# Side-chain swaps in a minibinder against maleylacetoacetate isomerase

A tryptophan in a loop near the N terminus is the most distinctive residue of this site on maleylacetoacetate isomerase from Alphaproteobacteria. Most of the site comes from the C-terminal helices and loops, where nonpolar patches lie among arginines and aspartates.

Target sequence: MRLRLHSYWRSTASYRVRIALNLKGVDYDTRTVDLRTGAQRDPAFLEFNPEGLVPVLEADGRTLTQSLAILEWLDEEAPQPPLLPRDPFARAQVRAVADIICCDIHPLNNLRVQTWLRDVNGAPEGQLTAWTHEWIGRGFAAVEPRLEAGDWCFADAPGLADCCLVPQIYSAVRFGVDLSPFPKIRRVADAAAGHPAFIAAHPDRQPDADRPAP

Starting 70-residue minibinder: GREEQIKETAEFVKENKYDAEKLKAYFWYLKDEKGFTKRQLKEIEALMSDEEFWYARWVFLFLINLLPDD

Predicted complex (target, then binder):
């Protein structure tokens, strides 16, 4: 199985897929897409992915988009270690946390939404900051009580929810969101900081980072 | 010396404890300009043990864990 990930180092959705690939222990090539220059809007990239978004995963010449779809496909193709439990209700609970992050938090703070608010709506930077803090804070308030007491969201090992949550924590930290109300989320962040799969996936480890760590 | 640099780092972190970009830049300043080793950076990270500094500590911890061993 030949995998290639089209990625931007600070894209939280790309970060989700990097974590999952590393947890599965699968090899993959990286193709960088510079979102600062608008490379995702180049005609060649749009033929490849009409959404104009990263990540895109190539698997044996076939393409997948949408980070949650990619993560679940990967969990089916390389089932060990699992990202989801076997029990259907337990699976749904893990997905619900992932969906809060990927559907209710990230899309509201995506680059294209921030750009629209600034350029079309005329929002000043203080209002953009307040917007980011509001929606990350509300989302984390919904996630926090759903997490179990261990080091990871639902188990003694990272799964689908952790693949989504840790990149959202990275974004929250990058935008200066106060995480003091969220001790369980912070415990997951602490566990991730010591885990090889999460360390290797970190944005600063990527070849297109402003200052890649060695 | 070292004690003076630790004092300056504590002051910088207090003033910038929610500014990830400044904290990251300061980490690399310590590494590249001041010549701090991975072990010395771990010592600084350990001094951020108070709950109010979790944010700055987490930024440093990830960067420390990306460095090769001394």
């Amino acid at each position: 199985m030949r995998l290639r990930l089209h990625s931007y180092w600070r894209s939280t959705a790309s970060y989700r897929v990097r974590i999952a690939l590393n947890l599965k222990g699968v090899d993959y090539d990286t193709r960088t897409v510079d979102l600062r220059t608008g490379a995702q809007r180049d005609p060649a990239f749009l033929e490849f992915n009409p959404e104009g978004l990263v990540p895109v995963l190539e698997a044996d010449g076939r393409t997948l988009t949408q980070s949650l779809a990619i993560l679940e496909w990967l969990d089916e193709e390389a089932p060990q270690p699992p990202l989801l439990p076997r029990d259907p209700f337990a699976r749904a609970q893990v997905r619900a946390v992932a969906d809060i992050i990927c559907c209710d938090i990230h899309p509201l703070n995506n680059l294209r939404v921030q750009t629209w608010l600034r350029d079309v709506n005329g929002a000043p930077e203080g209002q953009l900051t307040a917007w980011t803090h509001e929606w990350i804070g509300r989302g984390f308030a919904a996630v926090e009580p759903r997490l179990e007491a261990g080091d990871w969201c639902f188990a003694d090992a990272p799964g689908l929810a952790d693949c989504c949550l840790v990149p959202q924590i990275y974004s929250a930290v990058r935008f200066g969101v106060d995480l003091s109300p969220f001790p369980k989320i912070r415990r997951v962040a602490d566990a991730a900081a010591g885990h090889p799969a999460f360390i290797a996936a970190h944005p600063d480890r990527q070849p297109d980072a402003d200052r890649p760590a060695p | 010396g070292r004690e003076e640099q630790i004092k300056e780092t504590a002051e910088f972190v207090k003033e910038n404890k929610y500014d990830a970009e400044k904290l990251k830049a300061y980490f690399w300043y310590l590494k590249d300009e001041k010549g701090f080793t991975k072990r010395q950076l771990k010592e600084i990270e350990a001094l951020m043990s108070d709950e109010e500094f979790w944010y700055a500590r987490w930024v440093f911890l990830f960067l420390i864990n990306l460095l090769p061993d001394d």

Every statement about binding rests on a predicted interface, so structures and outcomes alike are computed rather than measured. Each round makes one swap in the incumbent, the best design so far, and is judged against it.

## The two contact helices

Round 1 makes W58L in binder helix 4, after which predicted affinity for the target is lower. W58 lies against target I169, Y170, V173 and A189 and hydrogen-bonds to the backbone of A189. Leucine keeps only the packing against A189, and binder W54 also loses its hydrogen bond to target D190. The patch appears to suit an indole, which offers both a broad nonpolar face and an NH donor.

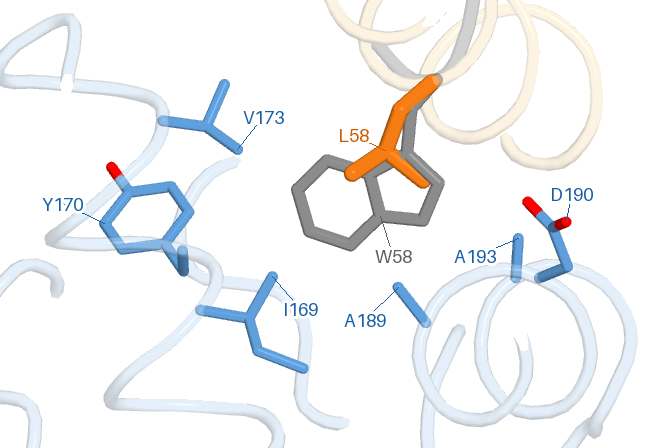
W58L beside target I169, Y170, V173 and A189, with the old side chain in gray, the new one in orange and target residues in blue. Each close-up shows one of several predicted models, with close polar atoms joined by dashes; the description keeps to bonds found in a majority of the models.

Once K24R is made in binder helix 2 in round 2, binding is expected to increase. The lysine has a single salt bridge, to target D204. Arginine keeps it, adds a salt bridge and a backbone hydrogen bond with target D210, and rests against target W9 and P212. Nearby, binder E21 gains salt bridges to target R10 and R174. The flat guanidinium group can serve several acceptors at once, which probably outweighs its closeness to the like charge of target R10. K24R is carried forward.

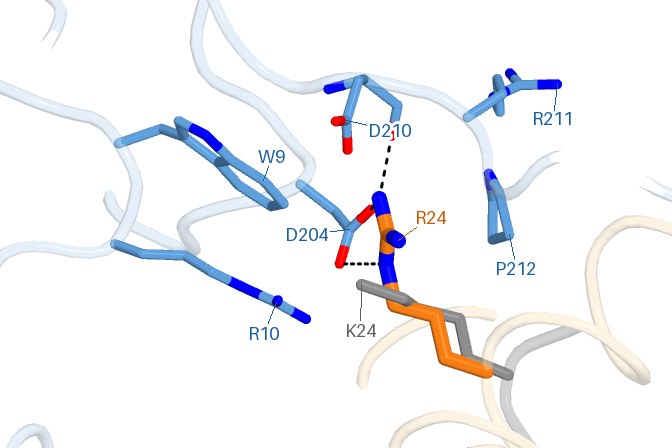
K24R among target W9, R10, D204, D210 and P212.

For R24Y, in round 3, predicted binding is much lower. Tyrosine only grazes target D204, giving up both salt bridges, the backbone hydrogen bond and the packing against target W9 and P212. Binder W28 also loses contact with P212. A bulky neutral ring seems a poor substitute for a positive charge between two aspartates.

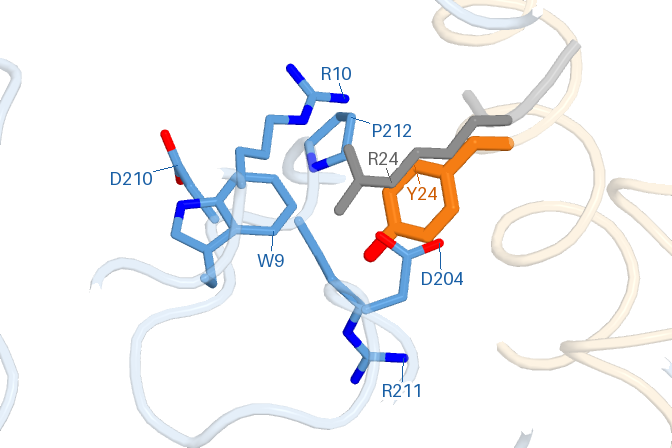
R24Y with target W9, D204, D210 and P212.

The binder with N65Y, in helix 4, is a far weaker predicted hit than the incumbent in round 4. Asparagine hydrogen-bonds to the backbone of target A193 and touches target I199. Tyrosine retains I199 and bonds through its own backbone to target R205, but the A193 bond is gone, and binder F62 and L66 each lose some packing. The larger ring may keep this end of the helix from sitting closely on the target.

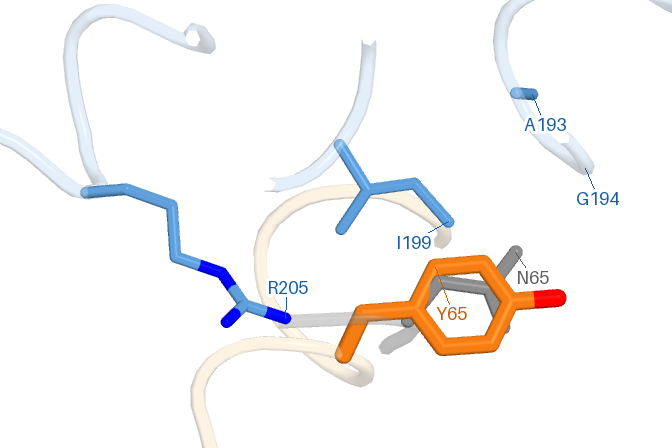
N65Y near target A193, G194, I199 and R205.

After F62R in round 5, also in helix 4, modelled affinity is lower. Phenylalanine occupies a largely nonpolar patch formed by target A192, A193, F198, I199 and H202. Arginine hydrogen-bonds to target Y15 and H202 but packs against only A193 and H202. The new bonds probably fail to repay the cost of placing a long, charged side chain here.

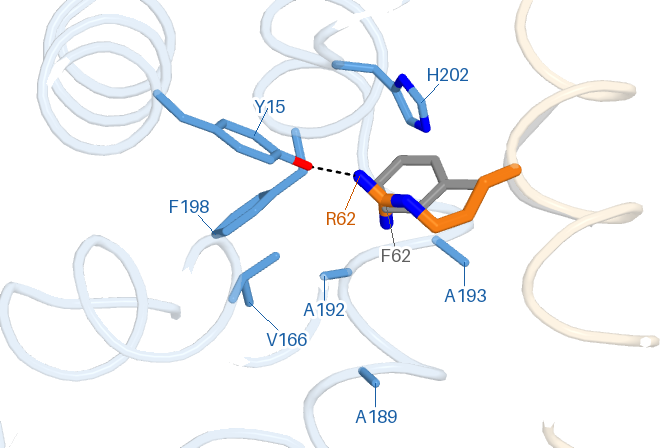
F62R with target Y15, A192, A193, F198 and H202.

Once round 6 puts F62S at the same position, binding is expected to rise above that of the incumbent. Serine merely brushes target A193 and H202. Elsewhere, the backbone of binder L66 gains a hydrogen bond to target R205, while binder Y55 loses one to the backbone of target V177. Serine's own contacts do not explain the gain. A small neutral residue may let the helix settle in a way that neither phenylalanine nor arginine allows. F62S joins K24R in the incumbent.

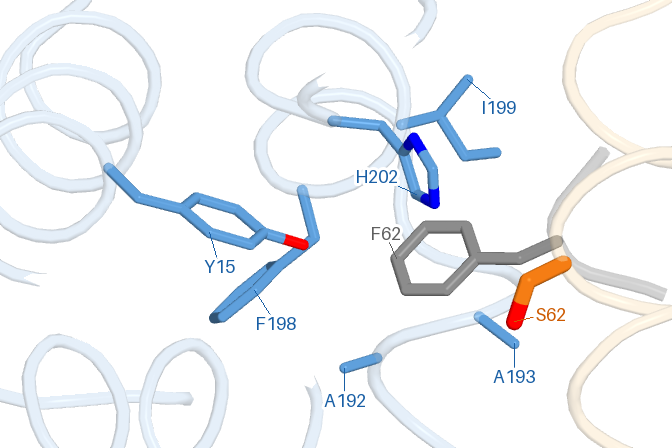
F62S beside target A192, A193, F198, I199 and H202.

## Helix 2 and the target's charged loops

For R24N, in round 7, computed binding falls sharply. Asparagine makes only glancing contact with target D204 and P212, losing the salt bridge to D204, the hydrogen bond to the target D210 backbone and the packing against target W9. Binder W28 also lets go of D204. Taken with lysine and tyrosine, this suggests that the position needs reach and positive charge together, and that polarity alone is insufficient.

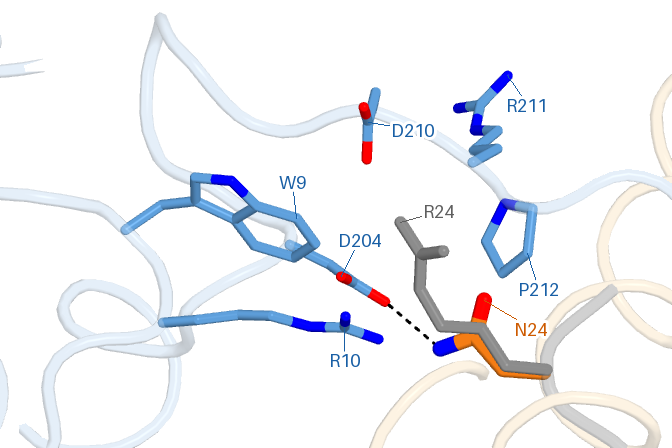
R24N among target W9, D204, D210 and P212.

In round 8, the binder with E21Y is a weaker predicted hit than the incumbent. Glutamate, one helical turn from binder R24, forms salt bridges with target R10 and R174, and tyrosine trades both for contact with target P212. Binder A20 loses its packing against R174 as well. Although R24 is no longer close to the like charge of R10, that relief apparently counts for less than an acid paired with two arginines.

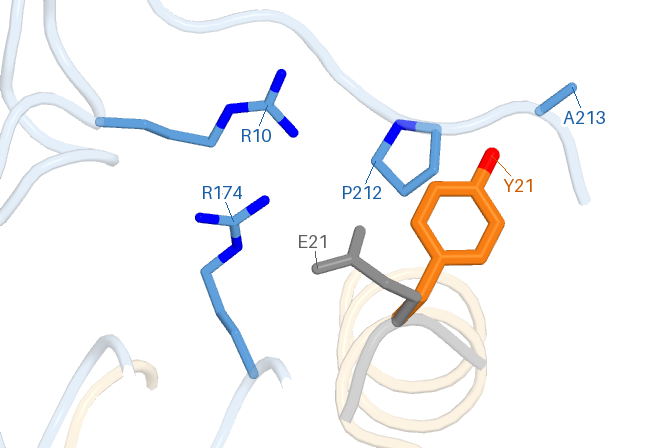
E21Y with target R10, R174 and P212.

After D32N in round 9, predicted affinity is about the same, and the swap is not kept. The aspartate, farther along helix 2, forms a salt bridge with target R211, whereas asparagine has no persistent partner. This ion pair seems to add little, as is common for salt bridges that compete with water.

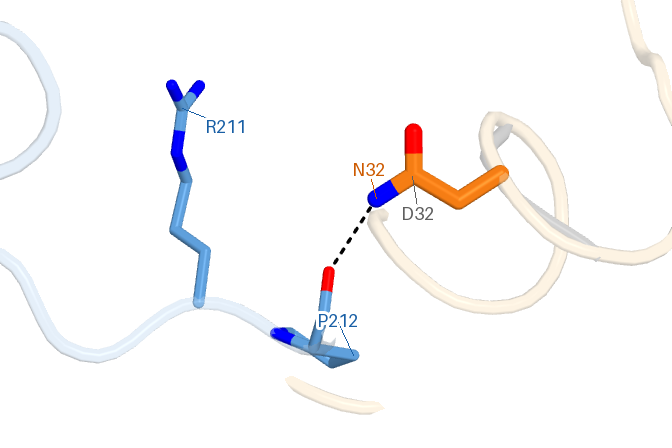
D32N near target R211 and P212.

## Helix 4 and the surface around target V173

Once W58V is introduced in round 10, binding is expected to decrease. Valine only skims target V173, A189 and D190, without the tryptophan's packing against target I169 and Y170 or its hydrogen bond to the A189 backbone. Binder W54 picks up contact with V173, but this does not appear to compensate. Both aliphatic replacements point to a preference for the full indole, though they do not separate the value of its size from that of its hydrogen bond.

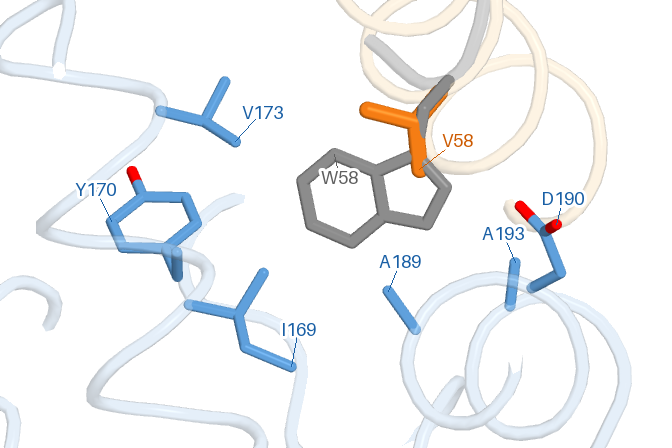
W58V beside target I169, Y170, V173, A189 and D190.

For Y55N, in round 11, predicted binding is higher. This helix 4 tyrosine lies against target V173 and G176 and hydrogen-bonds to their backbones. Asparagine instead makes a single hydrogen bond, to the backbone of target V177. Meanwhile binder Y18 comes to rest on target G176 and D178 and hydrogen-bonds to D178. The shorter amide may satisfy the target loop's backbone while leaving room for Y18 to approach. Y55N is carried forward with K24R and F62S.

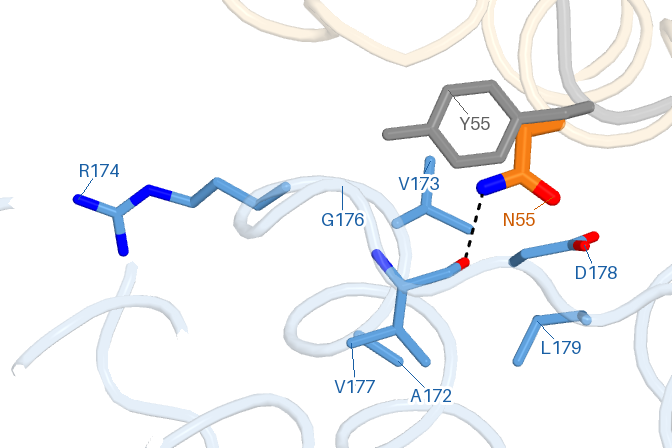
Y55N with target V173, G176, V177 and D178.

## The rim of the interface

The binder with D32I, in round 12, is a far weaker predicted hit than the incumbent. By now D32 has no lasting contact with the target, and isoleucine scarcely reaches target R211. The losses appear elsewhere: binder W28 gives up its hydrogen bond and packing with target D204, and binder R57 its salt bridge with target D190. Since asparagine is tolerated here in round 9, loss of charge is an unlikely cause. A nonpolar, beta-branched side chain may instead shift how helix 2 sits.

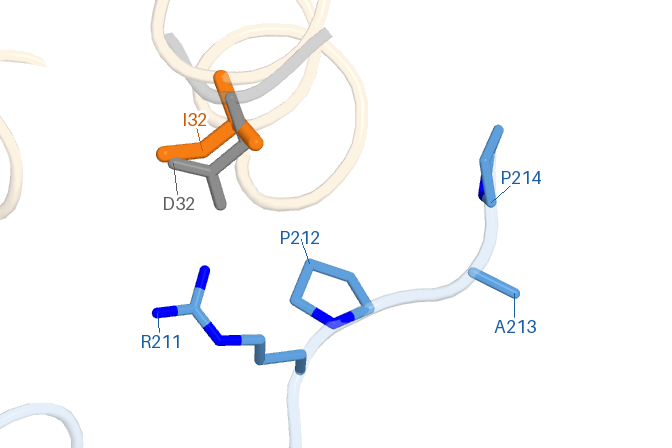
D32I near target R211, P212, A213 and P214.

After Y18W in round 13, modelled affinity is essentially unchanged. The tyrosine, in a binder loop, covers target G176 and D178 and hydrogen-bonds to D178. Tryptophan keeps only the packing against D178, and binder W54 loses its hold on target D190. The contacts do not explain why these losses cost so little. The incumbent keeps Y18.

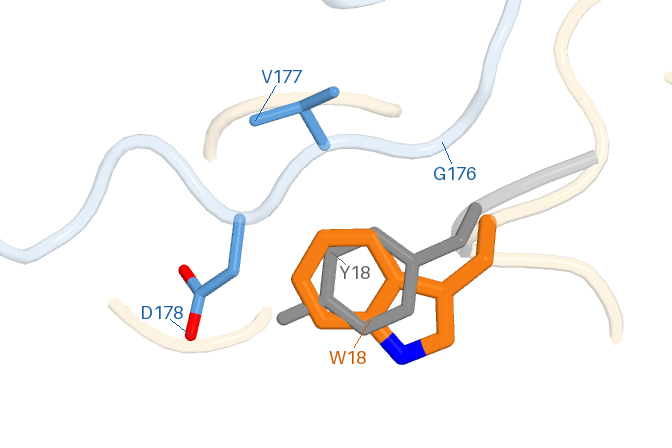
Y18W beside target G176, V177 and D178.

Once E51D is made in round 14, binding is expected to stay level with the incumbent. From a binder loop ahead of helix 4, glutamate both packs against target R186 and forms a salt bridge with it. Aspartate, one methylene shorter, retains just the salt bridge, so the extra packing seems dispensable. E51 stays.

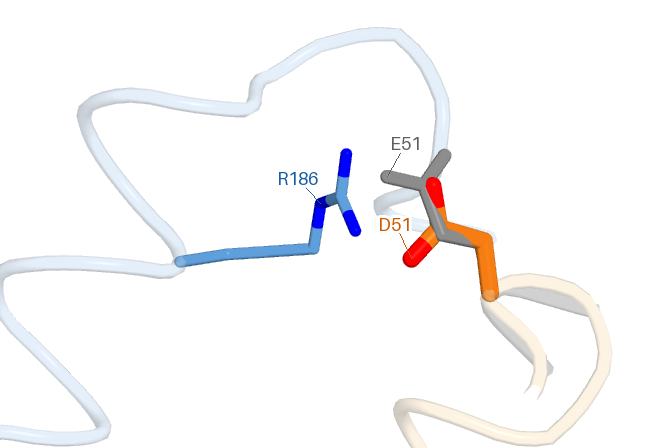
E51D with target R186.

For A20S, in round 15, predicted binding holds steady. This helix 2 alanine sits against target V173 and R174. Serine keeps the V173 contact and adds a hydrogen bond to its backbone, but no longer packs against R174. The small gain and loss may cancel, and the swap is not adopted.

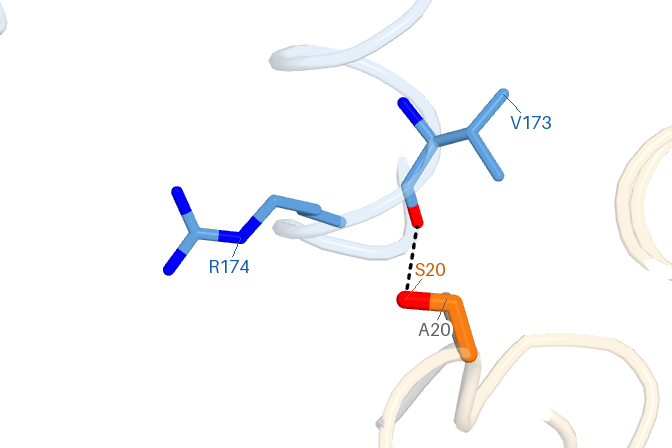
A20S beside target V173 and R174.

In round 16, the binder with Y18R is predicted to be a hit comparable to the incumbent. Arginine lies against target G176 and D178 as tyrosine does, replacing the hydrogen bond to D178 with a salt bridge. Matching the charge brings no evident advantage at this loop position, and the incumbent is unchanged.

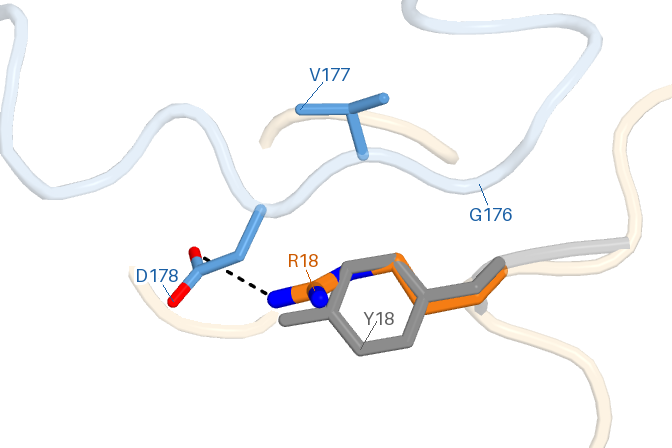
Y18R with target G176, V177 and D178.

After Y18K in round 17, computed affinity is again about the same, and tyrosine remains. Lysine makes only faint contact with target G176 and does not engage D178, while binder W54 loses its hydrogen bond and packing with target D190. Three tolerated replacements suggest that the particular contacts of Y18 matter little, which argues against crediting them alone for the predicted gain from Y55N.

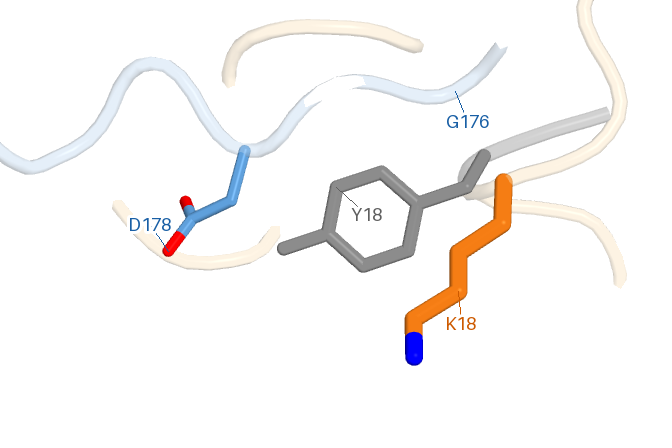
Y18K near target G176 and D178.

Once E33V is made in round 18, binding is expected to remain level. This helix 2 glutamate hardly meets target P214, whereas valine packs against it. One nonpolar contact with the terminal residue of the target chain is probably too peripheral to matter, and the swap is not kept.

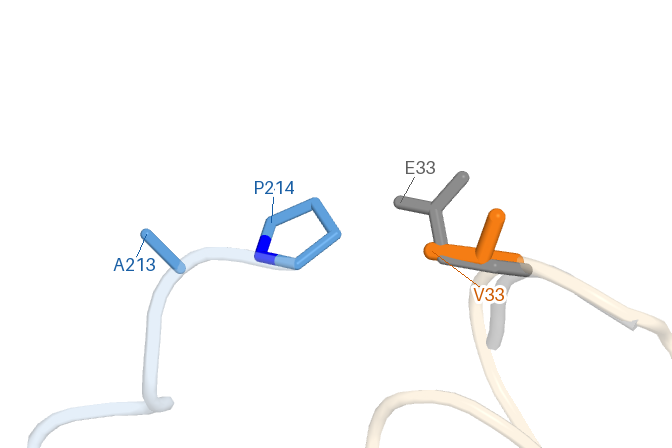
E33V beside target A213 and P214.

## The interface as a whole

The best design carries K24R, F62S and Y55N. It is predicted to bind far better than the start, and its interface is modelled with confidence.

Final sequence: GREEQIKETAEFVKENKYDAEKLRAYFWYLKDEKGFTKRQLKEIEALMSDEEFWNARWVFLSLINLLPDD

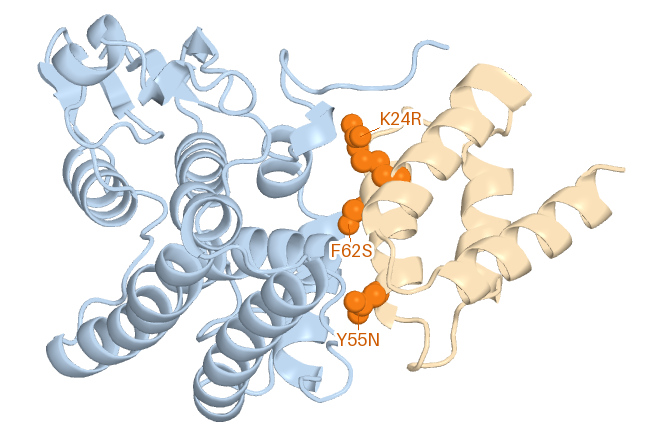
The whole final complex, with the target in pale blue, the binder in pale orange and the side chains that differ from the start as orange spheres.

On binder helix 2, the predictions favor complementary charges: arginine at 24 to reach target D204, D210 and W9, and glutamate at 21 to pair with target R10 and R174. On helix 4, they favor tryptophan at 58 against target I169, Y170, V173 and A189, flanked by compact, neutral polar residues. These are asparagine at 55 and 65, bonding to the backbones of target V177 and A193 respectively, and serine at 62.

Binder positions 18, 20, 33 and 51 tolerate the swaps tried, and position 32 accepts aspartate or asparagine. The predictions disfavor neutral replacements at 24, smaller aliphatic residues at 58, tyrosine at 21 or 65, arginine at 62 and isoleucine at 32.